# Side-chain requirements for a minibinder against an archaeal cysteine-rich domain

The site on this archaeal cysteine-rich domain-containing protein poses a mixed chemical problem. It combines nonpolar helical surfaces, a strand with backbone groups available for hydrogen bonding, and scattered charges. A binder has to cover the nonpolar surface without stranding polar groups away from water. All structures and binding effects described here are computed, not measured.

Target sequence: MDEEPDYDGSVSVIHPLEVIEAKLQEIKAAVKKPLGKKYAAYYGCLLLRPKEIAIDEYENPSIMERLIEALGGSVVNFPLKNECCGSYNVASNKEAVVDANYRIITNARRNGADAIVTSCPLCHFNLKEMQKEVKKVHPEFAGLPVYYFSELMVEAFGIEMEG

Starting binder, 90 residues: GTRRYLVLFIFRGKKNEIIALYFSFDDNDNIVDIGTVPFEVDPDFDSEKAARAAMSQVIVYESDDDDDDEEEIEEVVREQLEKLNEYFNQ

Modelled complex:
């Protein structure tokens, strides 16, 4: 039995999706407001996922899709779910980052997604913020909302947040 | 009272806002409460690297109380954010 002390030594660092996988049934049972939309689960590339915290199949993960479904949402086919968003290249190659975001978001949209869901904070920031730059280069770009998975959980649990 | 442990997911809310989504578990690993604790952070502390690292981690700690204490949750999260910020500003 591994019981940790009360101070900072009592804090364990675990990847969020590992906890979700372990408690998926309890999470599903706690849902109060089932999600009703279609989501594209976006994992990003290997450079943004620590290998020591790989969950499911490294090349074909499914835990975010299972979370979305447990919360009442629907999951779309998302061929580009493991593509790099280019976030690490923003300062040095903005054009490549814009192109990657365009392809990823447009692919999710073409496959019927109402939103993209991510578990990577860097990808979350990049996909949200780069859409205005994508629109400048591709005026026809329509975009999609981008959520961190915790935001979906809060909604599904019926927790009201102050606006 | 009953022994509990809390599992905290940290994510961003609105400007300079951090939200802790917490699950409270009893001795049998059953969820006995779920909630959120939003709080403001100093813009200097909310650096991209420290915030992203915090969001990529789950905080787990044991609590003596029967009720979840929002002040305790905020303190735990702030301590972790400060450690990460110090790490990235070496």

Each mutant is built on and compared with the baseline, the best design up to that point.

## Helix 1 and the strand 4 edge

For the F25Y+M55R+Q57M mutant, binding to the target probably deteriorates sharply. Binder Tyr25 still meets target Lys23, and binder Met57 adds target Glu4. Binder Arg55 keeps its hold on target Tyr148 but loses Pro121, while binder Arg52 leaves target Pro121 and Leu122. A charge may suit this nonpolar patch poorly, although no mutation is isolated.

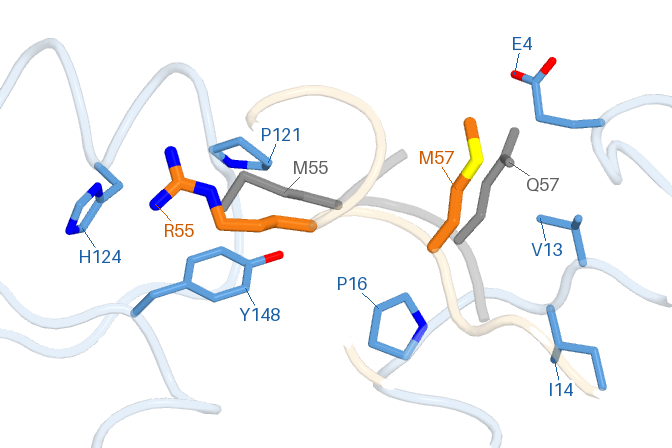
M55R and Q57M near target Val13, Pro121 and Tyr148, with old side chains gray, new ones orange and target residues blue. Only one of the repeated predictions is pictured each time, with dashes for its possible hydrogen bonds; the description keeps to bonds found in a majority of the models.

With D29N+S56I+Q57S on the binder, predicted affinity drops far below the baseline. Binder Asn29 gains a hydrogen bond to target Lys23, and binder Ile56 rests against target Pro121 and Tyr148, which serine only grazed. Binder Ser57, however, largely gives up target Val13. That loss, or crowding at position 56, could outweigh the additions.

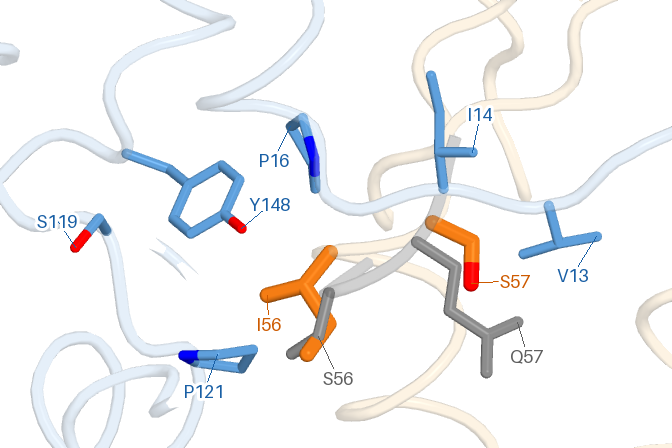
S56I and Q57S near target Val13, Pro121 and Tyr148.

Mutant V7A+V58N shows a large predicted loss in affinity. Binder Ala7 loses a marginal contact with target Val19. Binder Val58 paired its backbone with target Ile14 and also touched Pro16 and Val19; its replacement, asparagine, retains only Ile14, and the binder shifts. A polar amide plausibly fits these hydrocarbon surroundings badly.

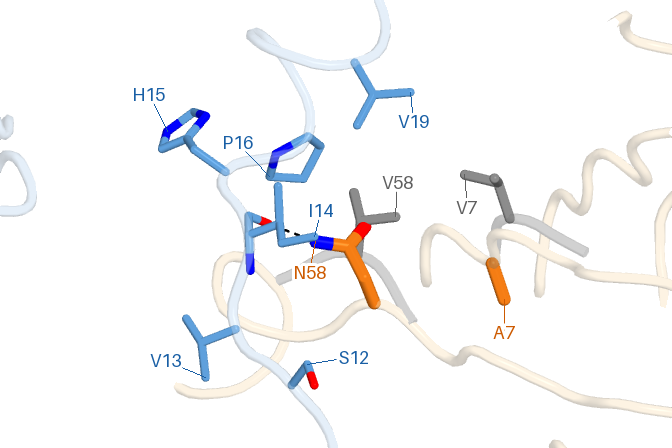
V58N and V7A near target Ile14, Pro16 and Val19.

## The sheet face and its rim

For L21I+E48L, predicted affinity falls steeply. No reliable bound arrangement emerges, so new contacts cannot be assessed. In the baseline, binder Leu21 lies against target Met153 and Val154, and binder Glu48 against target Phe125. Isoleucine branches closer to the backbone than leucine and might fit differently, but either mutation could be responsible.

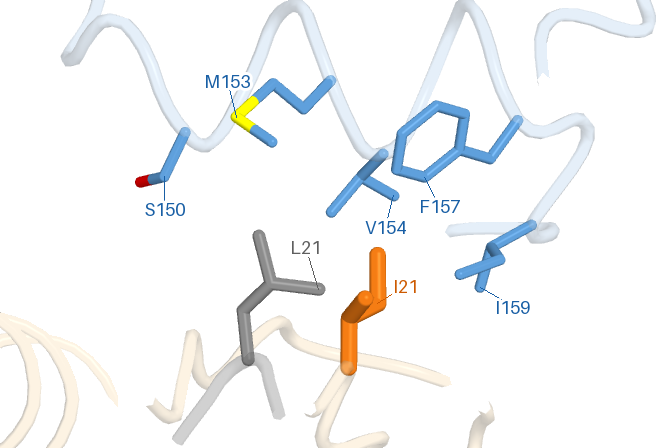
L21I near target Met153, Val154 and Phe157.

If K14Q+I34Y is tested, it should come out far behind the baseline. The placement of this mutant is also uncertain. The mutations replace binder Lys14, which touched target Gly163, and binder Ile34, which met target Phe157. Tyrosine may be too bulky there, but the cause is unresolved.

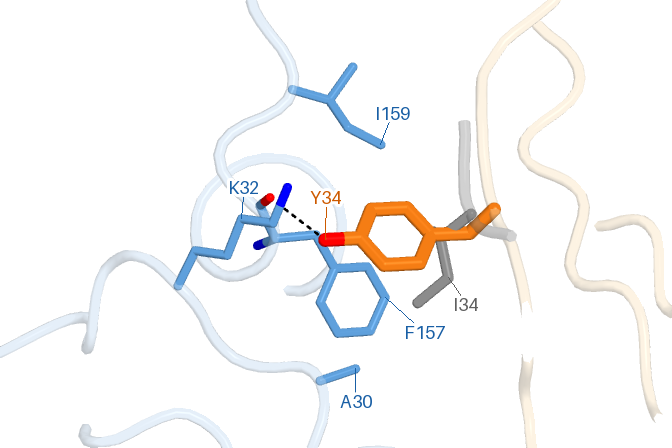
I34Y near target Phe157 and Ile159.

Following R52F+E62K, predicted binding is reduced. Binder Lys62 removes a likely repulsion from target Glu3 but finds no lasting partner. Binder Phe52 keeps target Leu122 and loses Pro121, perhaps because a rigid ring follows this surface less well than arginine's flexible chain. The binder also moves, and its Phe9 leaves target Pro16, Val19 and Ile20.

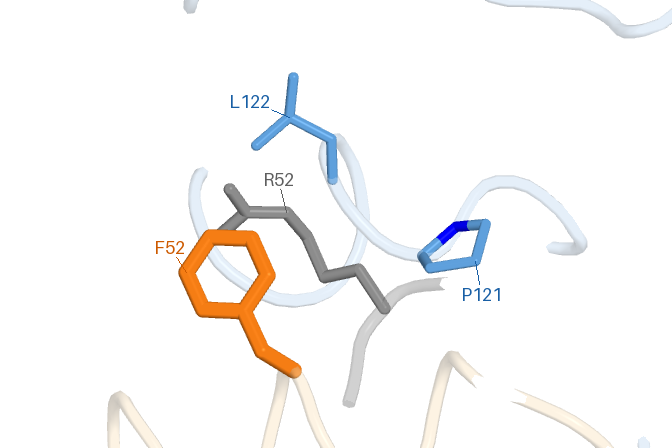
R52F beside target Pro121 and Leu122.

For I31F+S56V, binding probably weakens greatly. Binder residue 31 trades target Glu26 for Ala30, and binder Val56 settles against target Pro121, while binder Leu21 loses target Met153 and binder Arg52 loses target Leu122. Both branched replacements of Ser56 thus occur in much poorer mutants, hinting at limited room, though neither is tested alone.

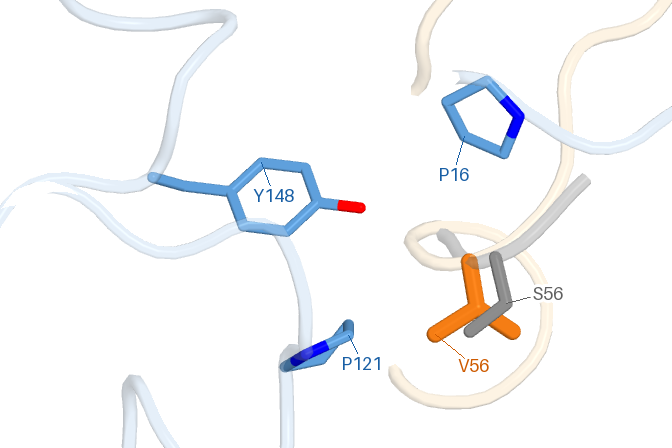
S56V near target Pro16, Pro121 and Tyr148.

With I19A+L21Y+I31L, affinity is predicted to lie far below the baseline. Binder Leu31 preserves the contact with target Glu26, but binder Ala19 scarcely reaches target Met161. Binder Tyr21 gains target Phe157 and Ile159 at the expense of Met153, and binder Phe9 is again displaced. The larger ring may disturb the seating of the sheet.

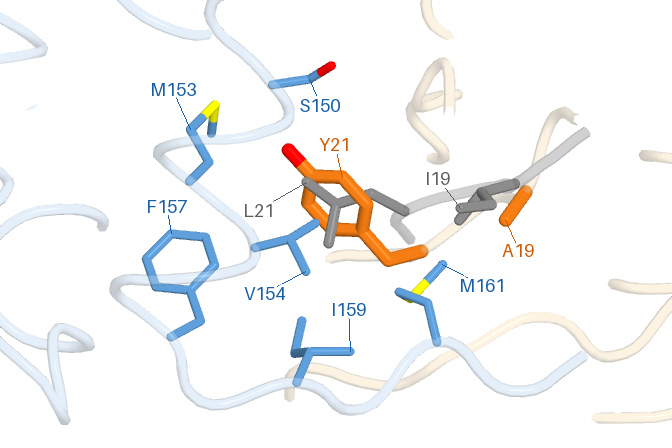
L21Y and I19A near target Met153, Phe157, Ile159 and Met161.

Mutant V7I+L21Y+E62D gives a large computed loss in affinity. Binder Ile7 makes no lasting contact, where valine brushed target Val19. Binder Asp62 pairs its backbone with target Ser10, and binder Tyr21 hydrogen bonds to the backbone of target Ser150 while again losing Met153. The new hydrogen bonds apparently do not compensate for altered packing.

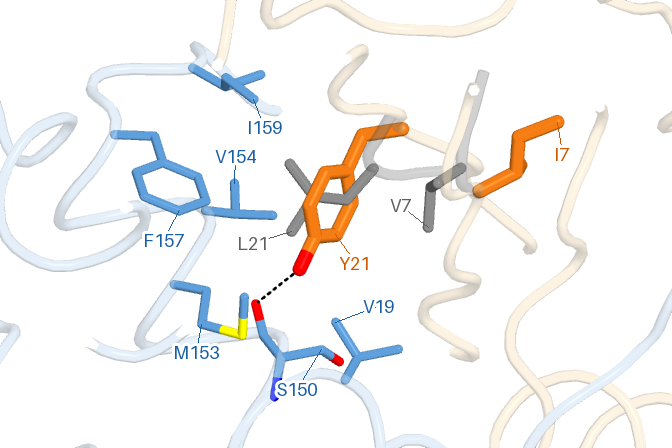
L21Y and V7I near target Val19, Ser150, Val154 and Phe157.

## Strand 1 and neighboring surfaces

For G13R+N30R+V58A, predicted affinity rises, and this mutant becomes the baseline. Binder Arg13 reaches target Phe125, offering a long side chain to the ring where glycine had none. Binder Arg30 makes no steady contact. Binder Ala58 touches less surface than valine but, unlike asparagine, preserves the backbone pairing with target Ile14.

Strand 1 also rearranges, with binder Leu6 and Leu8 taking over target Val19 and Pro16 from binder Phe9. Poorer mutants show similar changes, so the Arg13 contact is a more plausible, though unproven, source of the gain.

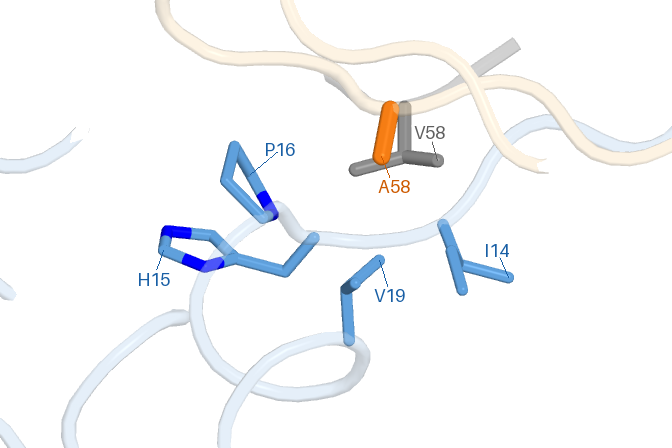
V58A near target Ile14, Pro16 and Val19.

If F9R+R13K+F23M is tested, it should fall far behind the baseline. The mutant cannot be placed on the target with confidence. It alters binder Phe9, whose backbone bonded to target Ser150, binder Arg13 beside target Phe125, and binder Phe23, which covered target Met153 and Phe157. Removing aromatic rings from the sheet could harm the fold as well as the interface.

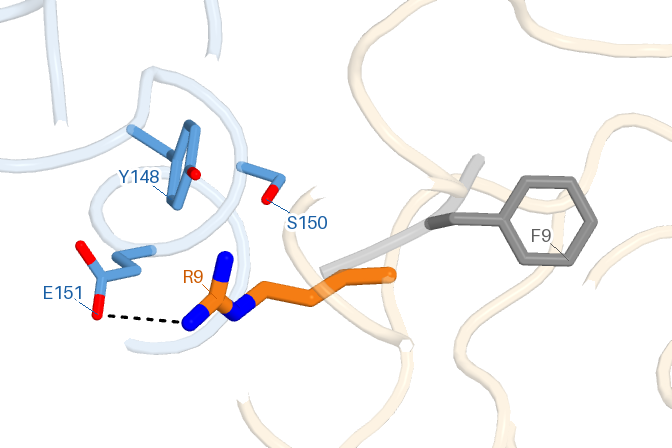
F9R near target Tyr148, Ser150 and Glu151.

Following R4Q+K15Q, predicted binding is essentially unaltered, and the baseline stays. Binder Gln4 removes a like-charge approach to target Lys23, while binder Gln15 loses target Gly163. Binder Phe9 returns to target Pro16 and Val19 in place of the binder's leucines. The effects may cancel, or each may be small.

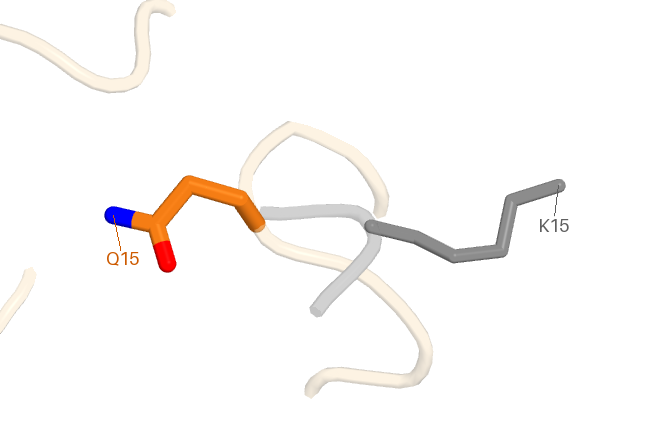
K15Q, with the old binder laid onto the new pose and no target residue close enough to draw.

For K15R+R52M, binding probably improves, and both mutations are carried forward. Binder Arg15 keeps target Gly163. Binder Met52 spans target Pro121, Leu122 and Phe125, where arginine in the baseline reached only Pro121. Binder Phe11 and Met55 also join target Phe125, and binder Arg13 reaches target Glu129. Flexible, uncharged methionine seems to suit this patch, although Arg15 may contribute.

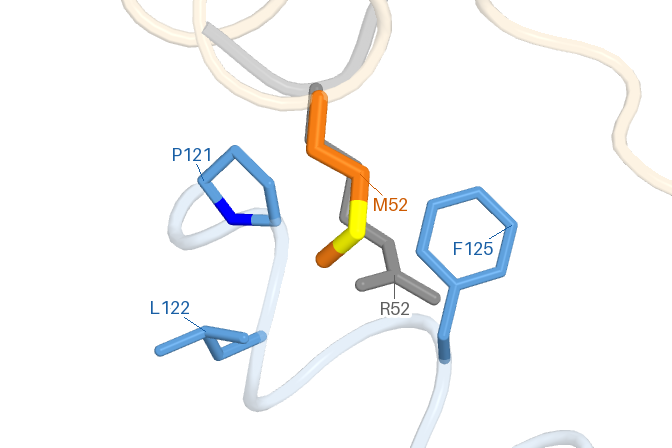
R52M against target Pro121, Leu122 and Phe125.

With L6H+L21Y, predicted affinity decreases greatly. Binder His6 loses the leucine's contact with target Val19. Binder Tyr21 keeps target Val154 but exchanges Phe157 for Ser150 and Met161, and the binder shifts. Every mutant containing Tyr21 fares much worse, which suggests a poor fit for the ring, although other mutations always accompany it.

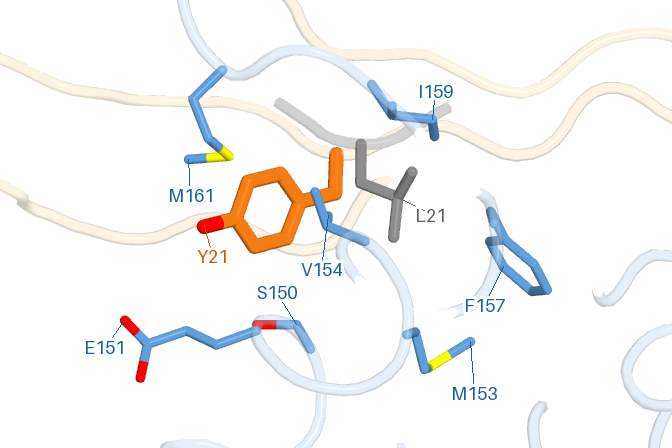
L21Y near target Ser150, Val154, Phe157 and Met161.

## Strand 4 and the periphery

Mutant Q57E+I59S+E79M brings a large predicted loss in affinity. Binder Glu57 still touches target Val13, binder Ser59 remains marginal like the isoleucine before it, and binder Met79 has no steady partner. Elsewhere, binder Phe11 loses target Phe125 and binder Arg13 loses target Glu129. The local contacts do not explain so large a drop.

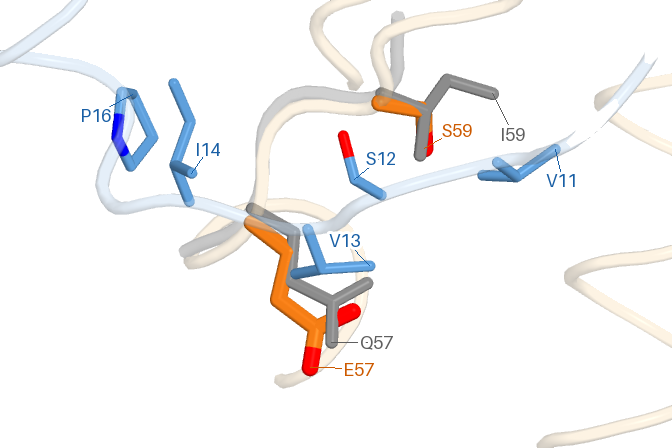
Q57E and I59S near target Val11, Ser12 and Val13.

For R15H+I19V+I59V, predicted affinity stays about level, and the mutations are not retained. Binder His15 hydrogen bonds to the backbone of target Gly163, the residue arginine lay against. Binder Val19 maintains contact with target Met161, and binder Val59 stays peripheral. These positions appear to tolerate modest changes.

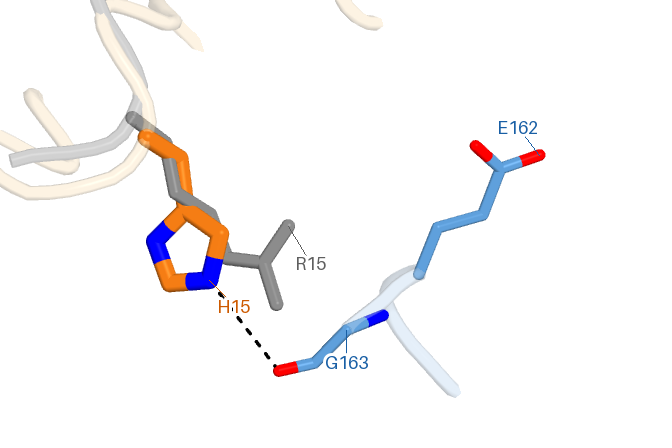
R15H beside target Glu162 and Gly163.

If V60I+E75R is tested, it should come out ahead of the baseline, which it replaces. Like valine, binder Ile60 pairs its backbone with target Ser12 and leans on Ile14. Binder residue 75 has no steady contact before or after. Slightly fuller packing or a better charge match to the acidic target could help, but the contacts do not show why.

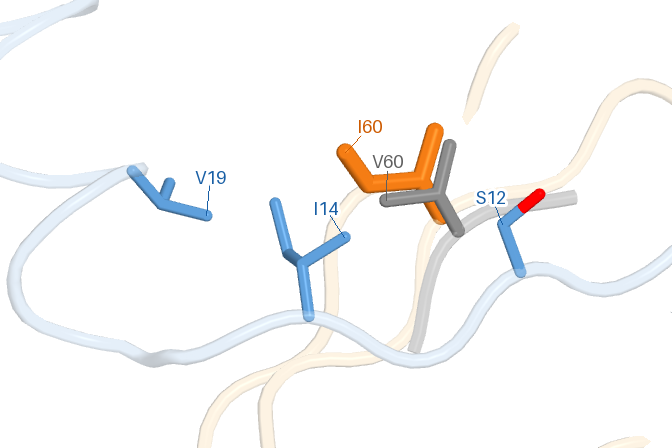
V60I near target Ser12, Ile14 and Val19.

## What the target asks of a binder

The best design overall carries G13R+K15R+N30R+R52M+V58A+V60I+E75R. It is predicted to bind far better than the starting design, with a confidently modelled interface.

Final binder: GTRRYLVLFIFRRKRNEIIALYFSFDDNDRIVDIGTVPFEVDPDFDSEKAAMAAMSQAIIYESDDDDDDEEEIERVVREQLEKLNEYFNQ

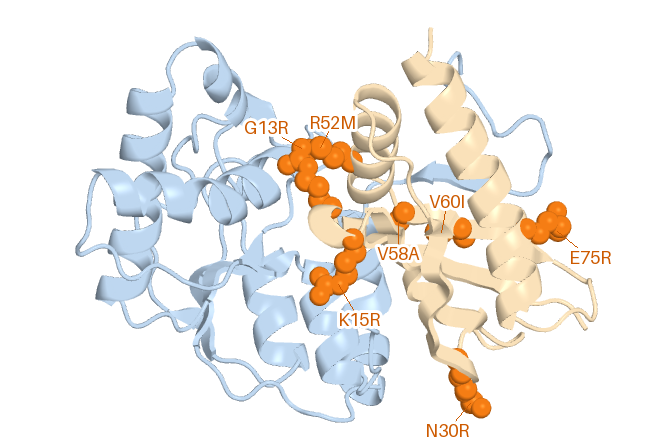
The final complex, with the target pale blue, the binder pale orange and side chains that differ from the start as orange spheres.

The predictions favor a nonpolar sheet face anchored by backbone pairing. Binder Ala58 and Ile60 pair with target Ile14 and Ser12, offering compact hydrocarbon side chains along that edge. Binder Leu21, Phe23 and Ile34 cover the target helix bearing Met153, Val154 and Phe157. Binder Leu6 and Leu8 cover target Val19 and Pro16, and isoleucine or valine at binder position 19 meets target Met161.

The target patch of Pro121, Leu122 and Phe125 appears to prefer flexible nonpolar chains, supplied by binder Met52 and Met55, with small Ser56 alongside. At the rim, binder Arg13 both lies against target Phe125 and forms a salt bridge with Glu129, while binder position 15 is more permissive.

Because mutations are always combined, the cautions are inferences. The predictions disfavor large rings at binder positions 21, 34 and 52, charge at 55, branched side chains at 56 and a polar amide at 58. They also argue against accepting a new hydrogen bond at the cost of established nonpolar packing.